# Nanobody designs against the replicative helicase inhibitor G39P N-terminal domain-containing protein

Target sequence: MITRSDALDIMTAVIAAHPRTAPRWHDDPDAARATADIWAKMFNRHNLAAPDILEAVIVRAADTPQTAPEPGELVAAARQIRQDRASREQGDRDQRALHEAKIDRKIANFAGNFGMEIDGPIR

Starting nanobody (numbered sequentially, not by an antibody scheme): EVQLVESGGGLVQAGGSLRLFCAASGFPFILSYMAWLRQAPGKRREWVADIDNNGRTRYADSVKDRFTISRDNAKNTVSLQMNSLKPEDTAIYFCARYHPFIDIRTAPEDAPDIYWGQGTQVTVSS

The predicted pose of the binder on its target:
């Protein structure tokens, strides 16, 4: 189940992938939290897992780098990622664990490649 | 499930050193900001140091030049090297995980977006 904190992580990944076009959520933390609650409900409507949504951020950024995604685009992409994995890995439960570890590595590489610095509010 | 497990606390004489560790799991560590806070008996929780996802650090004035926060993204750990310890450093030390959108120095202790470990006791004797 996607929590507010999971949605904030996904929003952070969107900022990392689209530093020029992502919404400026750091300017209004209360609005960012409200957005995260709505995003979590959208993801949970489709029973999505955070690793698939985080991969959706990466795939979408690679395909359409000039604009940050709307959350509905992430839903659609994450559902496709889940379906593609299930089709290839029918009957092999260990592949899901490998997929989750691979996504963590992809996020790490993505952040490093963009020289990620997420400007937070006053520190 | 987010987990933060602190270790390395103990009893030490004034002028001594300790190194605290925080093992993190259940979240994308490299996207997270990490912090150490402490709570002395009868006092409010006090921010000590934090480190952003790029390794930039900030320190409370009371610990600057004596404490060093660092992170190891390969091991998902944060550490706090504490040198020249004083009796006033006696406290329970908490590792915290938070998002870039939050100012850990002013956030309420019960904020639902901030995750805390159970804490580790540091006691500095005279």
């Amino acid at each position: 189940m996607i929590t507010r904190s999971d949605a904030l992580d996904i929003m952070t990944a969107v900022i990392a992938a689209h530093p020029r076009t992502a919404p400026r959520w750091h300017d209004d933390p209360d609005a960012a939290r409200a957005t995260a609650d709505i995003w979590a409900k959208m993801f949970n409507r489709h029973n999505l897992a955070a690793p698939d949504i985080l991969e959706a951020v990466i795939v979408r950024a690679a395909d359409t780098p000039q604009t940050a995604p709307e959350p509905g685009e992430l839903v659609a992409a994450a559902r496709q990622i889940r379906q593609d994995r299930a089709s290839r890995e029918q009957g092999d439960r260990d592949q899901r664990a490998l997929h989750e570890a691979k996504i963590d590595r992809k996020i790490a590489n993505f952040a490093g490649n963009f020289g990620m610095e997420i400007d937070g509010p006053i520190r | 499930e987010v987990q933060l497990v602190e270790s390395g606390g103990g009893l030490v004489q004034a002028g001594g050193s300790l190194r605290l560790f925080c093992a993190a799991s259940g979240f994308p560590f490299i996207l997270s900001y990490m912090a150490w806070l402490r709570q002395a008996p009868g006092k409010r929780r006090e921010w000590v140091a934090d480190i952003d996802n790029n390794g930039r650090t900030r320190y409370a004035d009371s610990v600057k030049d004596r404490f060093t926060i660092s992170r190891d993204n390969a091991k998902n750990t944060v550490s706090l090297q504490m040198n020249s310890l004083k009796p006033e450093d006696t406290a329970i030390y908490f590792c915290a995980r938070y998002h870039p959108f939050i100012d850990i120095r002013t956030a309420p202790e019960d904020a639902p977006d901030i995750y805390w470990g159970q804490g580790t006791q540091v006691t500095v004797s005279s």

All structures here are computed, so every effect on binding is a prediction, not a measurement.

## 1. Position 56

Serine in place of the binder's Arg56, in CDR2, leaves predicted binding about the same. The arginine only grazes target Arg123, and serine finds no lasting partner. The binder shifts, and its Tyr33 packing and its Asp50 and Asp52 salt bridges with target Arg123 disappear at no evident cost, which suggests that they contribute little. The starting nanobody remains the best design so far.

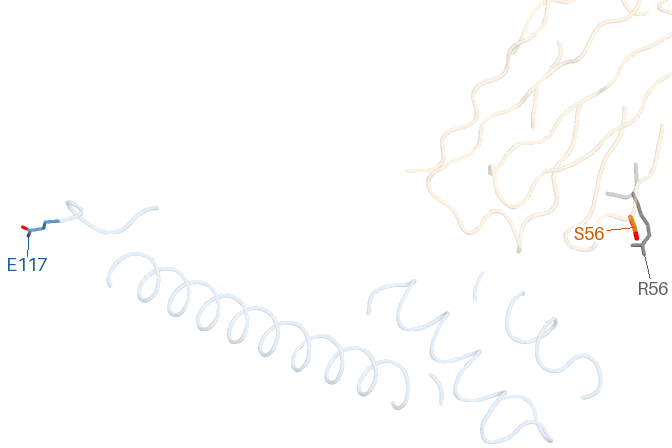
Serine (new side chain, orange) in place of Arg56 (old side chain, gray), with target Glu117 in blue. The close-ups each come from a single predicted structure, whose polar contacts are dashed; some don't hold up in repeat predictions, and the text doesn't count them.

## 2. Position 103

Proline in place of Asp103, in CDR3, is predicted to stabilize the complex. The aspartate hardly reaches target Ile122, whereas proline rests against target Pro29, and the binder's neighboring Ile102 gains contact with target Arg33. A rigid, nonpolar ring may help settle the loop against this helical surface. The binder's Tyr33 packing and its Asp50 and Asp52 salt bridges with target Arg123 are lost here too. Pro103 is carried forward.

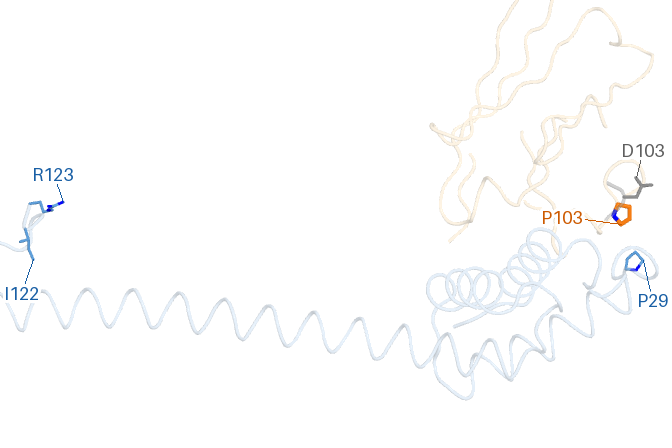
Proline in place of Asp103, with target Pro29, Ile122 and Arg123.

## 3. Position 113

With glycine in place of Asp113, in CDR3, the design comes out far behind in the prediction. In the best design so far, the aspartate forms a salt bridge with target Arg4 and lies against target Leu8. Glycine has no side chain for either job and may also loosen the loop. The variant cannot be placed reliably on the target, and Asp113 stays.

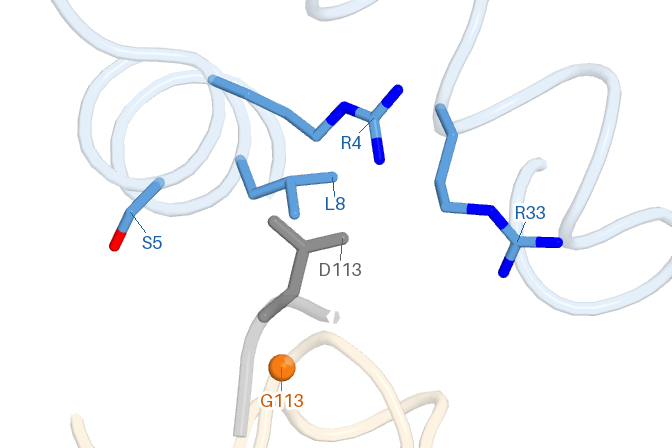
Glycine in place of Asp113, with target Arg4, Ser5, Leu8 and Arg33.

## 4. Position 52

Leucine in place of Asp52, in CDR2, comes out about level in the prediction. The aspartate has no consistent partner in the best design so far. Leucine leans against target Glu117, and binder Ile102 picks up target Leu8. Added contact need not mean added stability, perhaps because a nonpolar side chain gains little beside a charged one. The mutation is not kept.

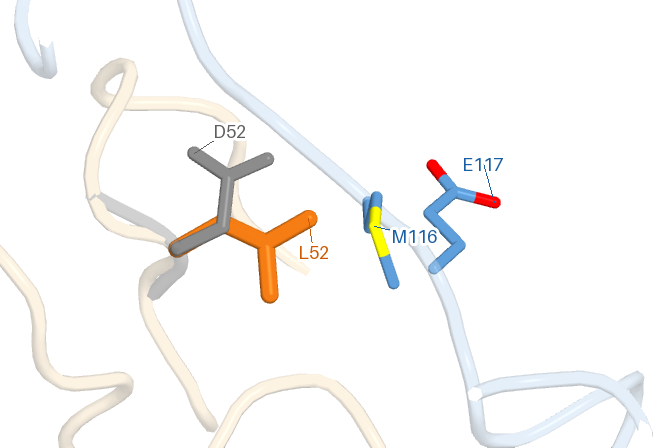
Leucine in place of Asp52, with target Met116 and Glu117 and the old binder laid onto the new pose.

## 5. Positions 31, 107, 110 and 112

This design puts phenylalanine in place of Leu31 in CDR1 and, in CDR3, leucine in place of Ala107, glycine in place of Asp110 and glutamate in place of Pro112. It is predicted to weaken binding greatly.

Leu31 sits against target Thr12 and Ala13, while the larger ring reaches target Ala13, Ala16, Leu54 and Ile58. Glu112 forms a salt bridge with target Arg4, which proline only brushes. Binder positions 107 and 110 make no lasting contact before or after. Alongside these gains, the binder moves and its His99 loses a hydrogen bond to target Ser5. No single mutation can be blamed, and none is kept.

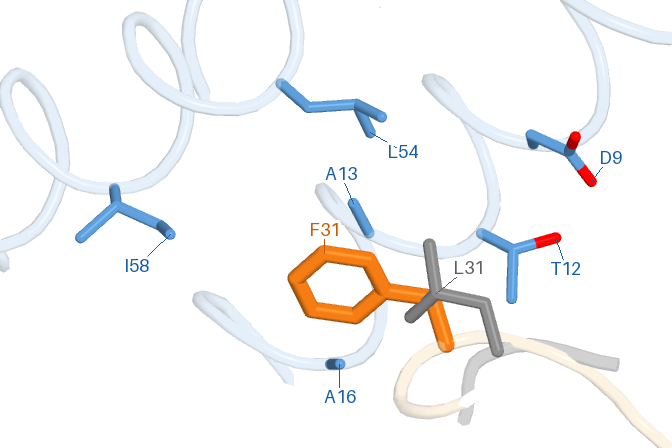
Phenylalanine in place of Leu31, with target Asp9, Thr12, Ala13, Ala16, Leu54 and Ile58.

## 6. Position 31

Tyrosine in place of Leu31 is predicted to destabilize the complex. It keeps the contact with target Ala13 but trades target Thr12 for Leu54. Again the binder shifts and its His99 gives up the hydrogen bond to target Ser5. A plausible reading is that an aromatic ring fits here only by displacing the binder. Leu31 is retained.

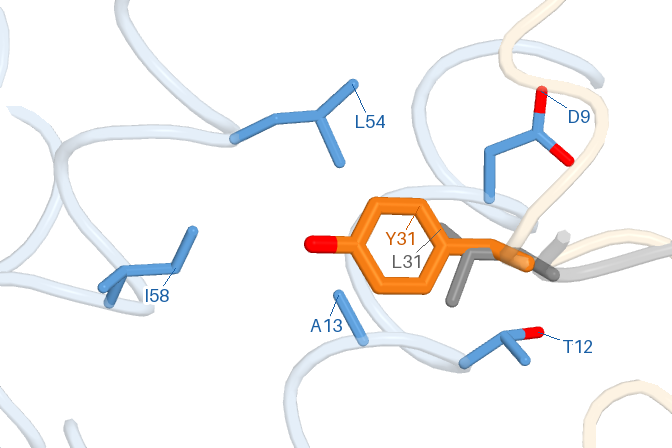
Tyrosine in place of Leu31, with target Asp9, Thr12, Ala13, Leu54 and Ile58.

## 7. Positions 97, 100, 101 and 113

CDR3 receives histidine in place of Arg97, tyrosine in place of Pro100, glutamine in place of Phe101 and alanine in place of Asp113. The design falls far behind in the prediction and is set aside.

In the best design so far, Arg97 hydrogen-bonds to target Ser5 and pairs with the charge of target Asp9, and Pro100 touches target Thr12. Phe101 nestles among target Leu8, Met11, Thr12, Ile15, Trp25, His26 and Ala32. The variant has no dependable modeled position. It puts a polar amide where a largely hydrophobic pocket holds a ring and removes the salt-bridging groups of Arg97 and Asp113, any of which could matter.

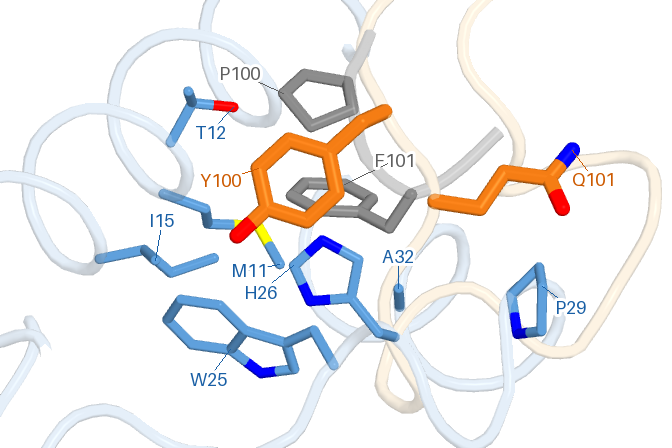
Glutamine in place of Phe101 and tyrosine in place of Pro100, laid onto the earlier pose, with target Met11, Thr12, Ile15, Trp25, His26, Pro29 and Ala32.

## 8. Positions 28, 99, 101 and 115

Histidine in place of Pro28 in CDR1 joins lysine in place of His99, tyrosine in place of Phe101 and asparagine in place of Tyr115 in CDR3. Together they are predicted to destabilize the complex severely.

Before the change, Pro28 meets target Asp9 and Tyr115 meets target Ser5. His99 lies across target Ser5, Leu8 and Asp9, hydrogen-bonding to the serine and aspartate. How the variant sits is uncertain. Flexible lysine may replace a flat ring poorly, or the hydroxyl of Tyr101 may be hard to bury, but these effects cannot be separated. All are dropped.

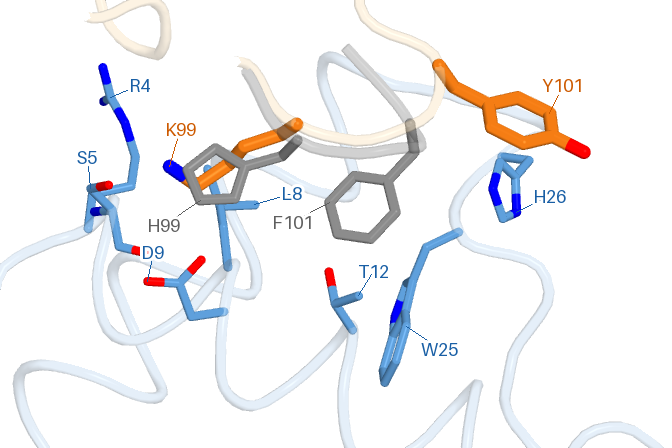
Tyrosine in place of Phe101 and lysine in place of His99, laid onto the earlier pose, with target Arg4, Ser5, Leu8, Asp9, Thr12, Trp25 and His26.

## 9. Position 31

On its own, phenylalanine in place of Leu31 is predicted to weaken binding. Like tyrosine, it keeps target Ala13, exchanges target Thr12 for Leu54 and shifts the binder, which points to ring bulk more than to the hydroxyl. The loss is smaller than in design 5, so the other mutations there probably add to the cost. Leucine stays.

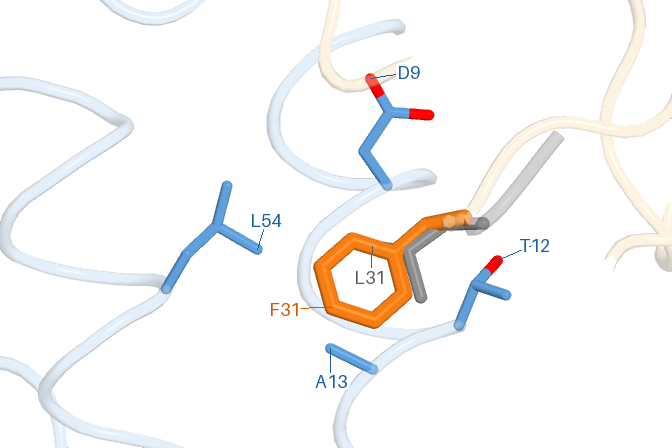
Phenylalanine in place of Leu31, with target Asp9, Thr12, Ala13 and Leu54.

## 10. Positions 27, 28, 97 and 100

Here CDR1 has glutamate in place of Phe27 and tyrosine in place of Pro28, while CDR3 has lysine in place of Arg97 and leucine in place of Pro100. The combination comes out behind in the prediction.

Position 27 swaps a faint contact with target Asp9 for one with target Pro51, and position 28 leaves target Asp9 for Ala50, Pro51 and Leu54. Lys97 preserves the salt bridge to target Asp9 but lacks arginine's hydrogen bond to target Ser5. Leu100 meets target Ile15 instead of Thr12. Binder Leu31 also trades target Thr12 for Asp9, and Ile102 loses target Arg33. With so much rearranged, the cause is unresolved, and nothing is carried forward.

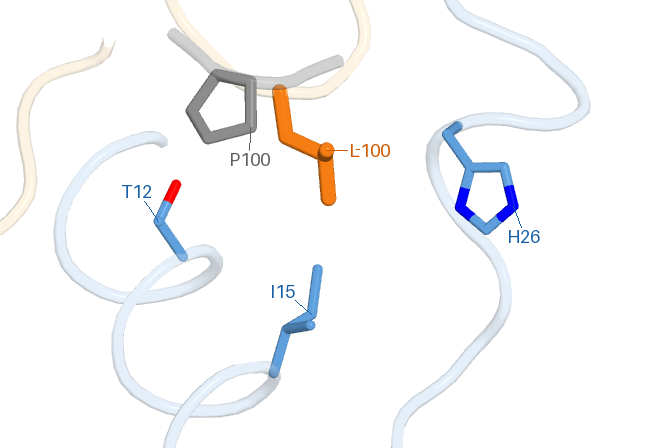
Leucine in place of Pro100, with target Thr12, Ile15 and His26.

## 11. Position 99

Threonine in place of His99 is predicted to weaken binding sharply. Histidine offers both hydrogen bonds and a flat surface along target Ser5, Leu8 and Asp9. Threonine can also hydrogen-bond, yet no trustworthy arrangement of the complex emerges. Its short, branched side chain probably cannot cover the same stretch of helix. The best design so far is unchanged.

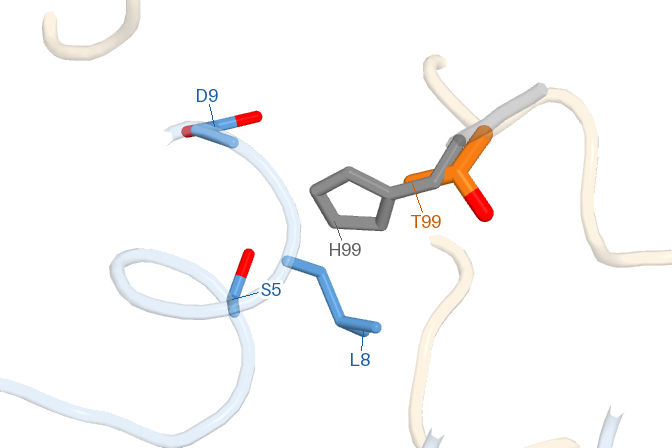
Threonine in place of His99, laid onto the earlier pose, with target Ser5, Leu8 and Asp9.

## 12. Positions 28, 97, 102 and 113

With aspartate in place of Pro28, threonine in place of Arg97, valine in place of Ile102 and isoleucine in place of Asp113, the design comes out far behind in the prediction.

Its placement is unreliable, so only the old contacts offer clues. Asp28 would put a negative charge beside target Asp9 just as the compensating Arg97 is removed. Ile113 cannot form a salt bridge with target Arg4, and Val102 has less reach toward target Arg33. Poor charge matching is a reasonable but unisolated explanation. The mutations are discarded.

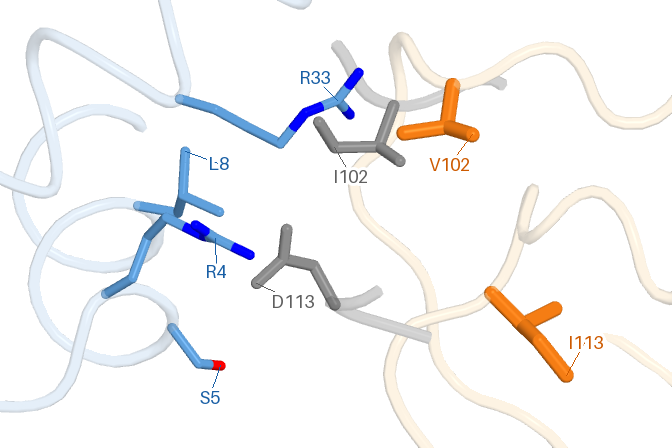
Isoleucine in place of Asp113 and valine in place of Ile102, laid onto the earlier pose, with target Arg4, Ser5, Leu8 and Arg33.

## 13. Position 102

Glutamine in place of Ile102, in CDR3, is predicted to destabilize the complex strongly. Isoleucine rests against target Arg33, whereas glutamine holds no consistent contact. The binder moves, separating its Leu31 from target Thr12 and breaking the hydrogen bond from its His99 to target Ser5. Arginine has a long hydrocarbon stem, and nonpolar packing against it may steady this pose. Ile102 is retained.

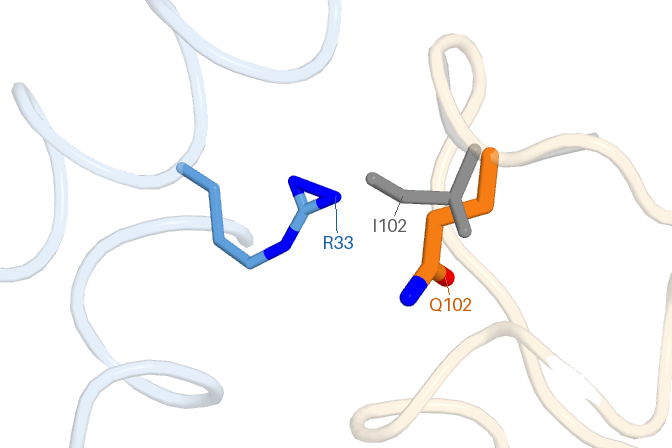
Glutamine in place of Ile102, with target Arg33.

## 14. Positions 27, 31, 97 and 115

This design combines methionine in place of Phe27, glutamate in place of Leu31, threonine in place of Arg97 and tryptophan in place of Tyr115. It is predicted to weaken binding greatly and is not kept.

The modeling cannot settle where it sits. Glu31 would bring a charge to leucine's spot on target Thr12 and Ala13, and Thr97 forfeits the salt bridge to target Asp9. These seem the likelier causes, since Phe27 only skims target Asp9, although a larger ring at 115 could also crowd target Ser5.

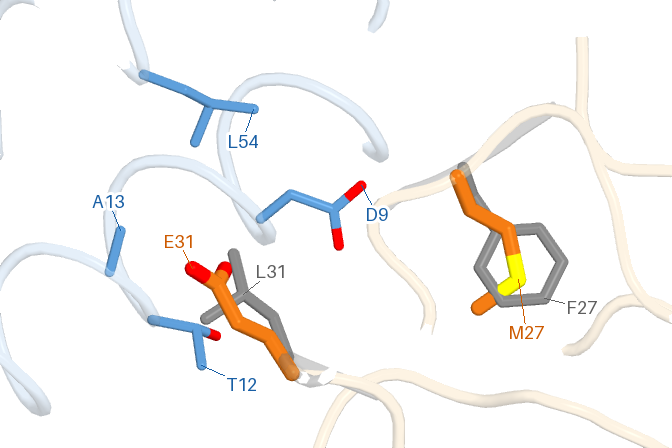
Glutamate in place of Leu31 and methionine in place of Phe27, laid onto the earlier pose, with target Asp9, Thr12, Ala13 and Leu54.

## 15. Position 99

Phenylalanine in place of His99 is predicted to strengthen binding. It covers target Ser5, Leu8 and Asp9 as histidine does, without the hydrogen bonds. Taken with the threonine result, this suggests that a flat ring matters more here than polar bonding.

The binder shifts, bringing its Pro112 against target Arg33. Its Leu31 leaves target Thr12, while the Arg97 hydrogen bond and Tyr115 packing at target Ser5 are lost. Phe99 joins Pro103 in the best design so far.

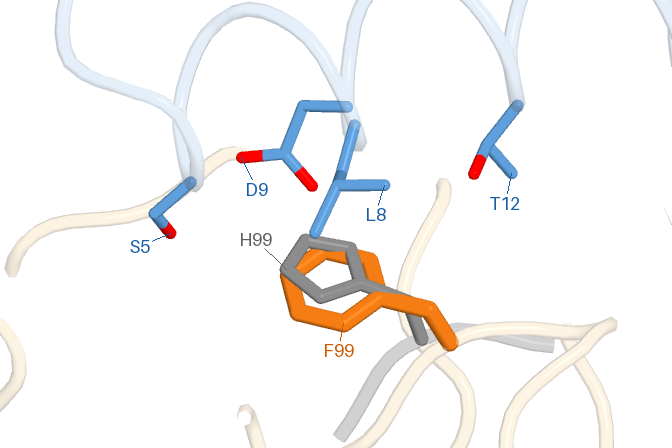
Phenylalanine in place of His99, with target Ser5, Leu8, Asp9 and Thr12.

## 16. Positions 53, 100, 103 and 115

Methionine in place of Asn53 in CDR2 accompanies glutamine in place of Pro100, aspartate in place of Pro103 and asparagine in place of Tyr115 in CDR3. The design comes out ahead in the prediction, and all four mutations are kept.

Met53 settles against target Thr12 and Ala16, which asparagine hardly reaches, plausibly because it is longer and nonpolar. Pro100 touches target Thr12 and has a backbone hydrogen bond with target His26, whereas Gln100 lies against that histidine. Pro103 no longer has a lasting contact in design 15, and the restored aspartate has none either, which may explain why the reversal is tolerated. Asn115 gives up only a faint touch on target Ser5, to which binder Arg97 regains its hydrogen bond. The gain cannot be assigned to any one mutation.

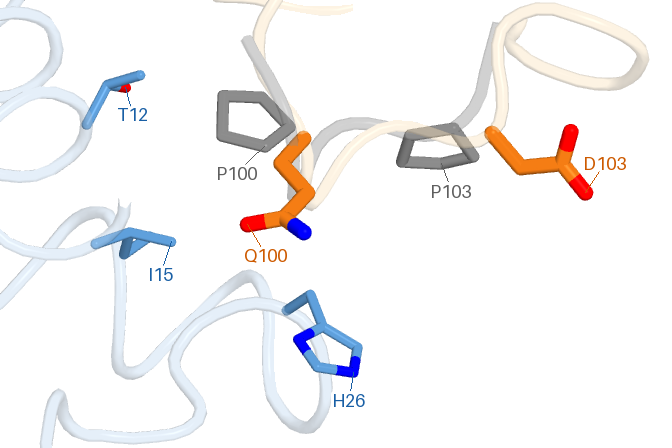
Glutamine in place of Pro100 and aspartate in place of Pro103, with target Thr12, Ile15 and His26.

## The best design overall

Design 16 comes out far ahead of the starting nanobody in the prediction, with a confidently modeled interface. It differs from the start by Met53, Phe99, Gln100 and Asn115.

Its sequence: EVQLVESGGGLVQAGGSLRLFCAASGFPFILSYMAWLRQAPGKRREWVADIDMNGRTRYADSVKDRFTISRDNAKNTVSLQMNSLKPEDTAIYFCARYFQFIDIRTAPEDAPDINWGQGTQVTVSS

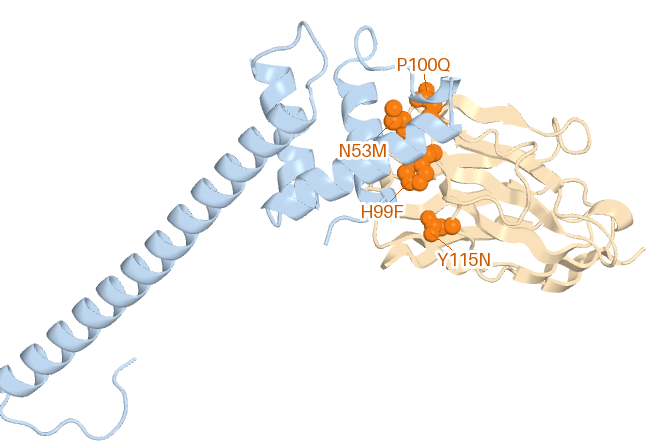
The whole final complex, with the target pale blue, the binder pale orange and the side chains that differ from the start as orange spheres.

## What this target wants from a binder

The predictions favor a CDR3 that places aromatic rings around target Leu8 and complementary charges beside them. At binder position 99, phenylalanine does better than histidine, while threonine does far worse. Asp113 pairs with target Arg4 and Arg33 in the final complex, and glycine there is very costly. Phe101, against target Leu8, His26, Pro29, Ala32 and Arg33, and Arg97, bonded to target Ser5 and Asp9, also appear central, although they are only changed in combinations.

Around this core, the predictions favor nonpolar side chains of moderate size: Leu31 against target Ala13, and Ile102, whose packing against target Arg33 is seen in earlier poses. Pro28 at target Asp9, Met53 at target Thr12 and Ala16, and Gln100 at target His26 belong to the best interface, but their individual worth is untested.

The predictions argue against an aromatic ring at binder position 31, a short side chain at 99, a polar amide at 102 and, probably, loss of the charges at 97 and 113. Contacts with the target's far end, at Glu117 and Arg123, appear to offer little.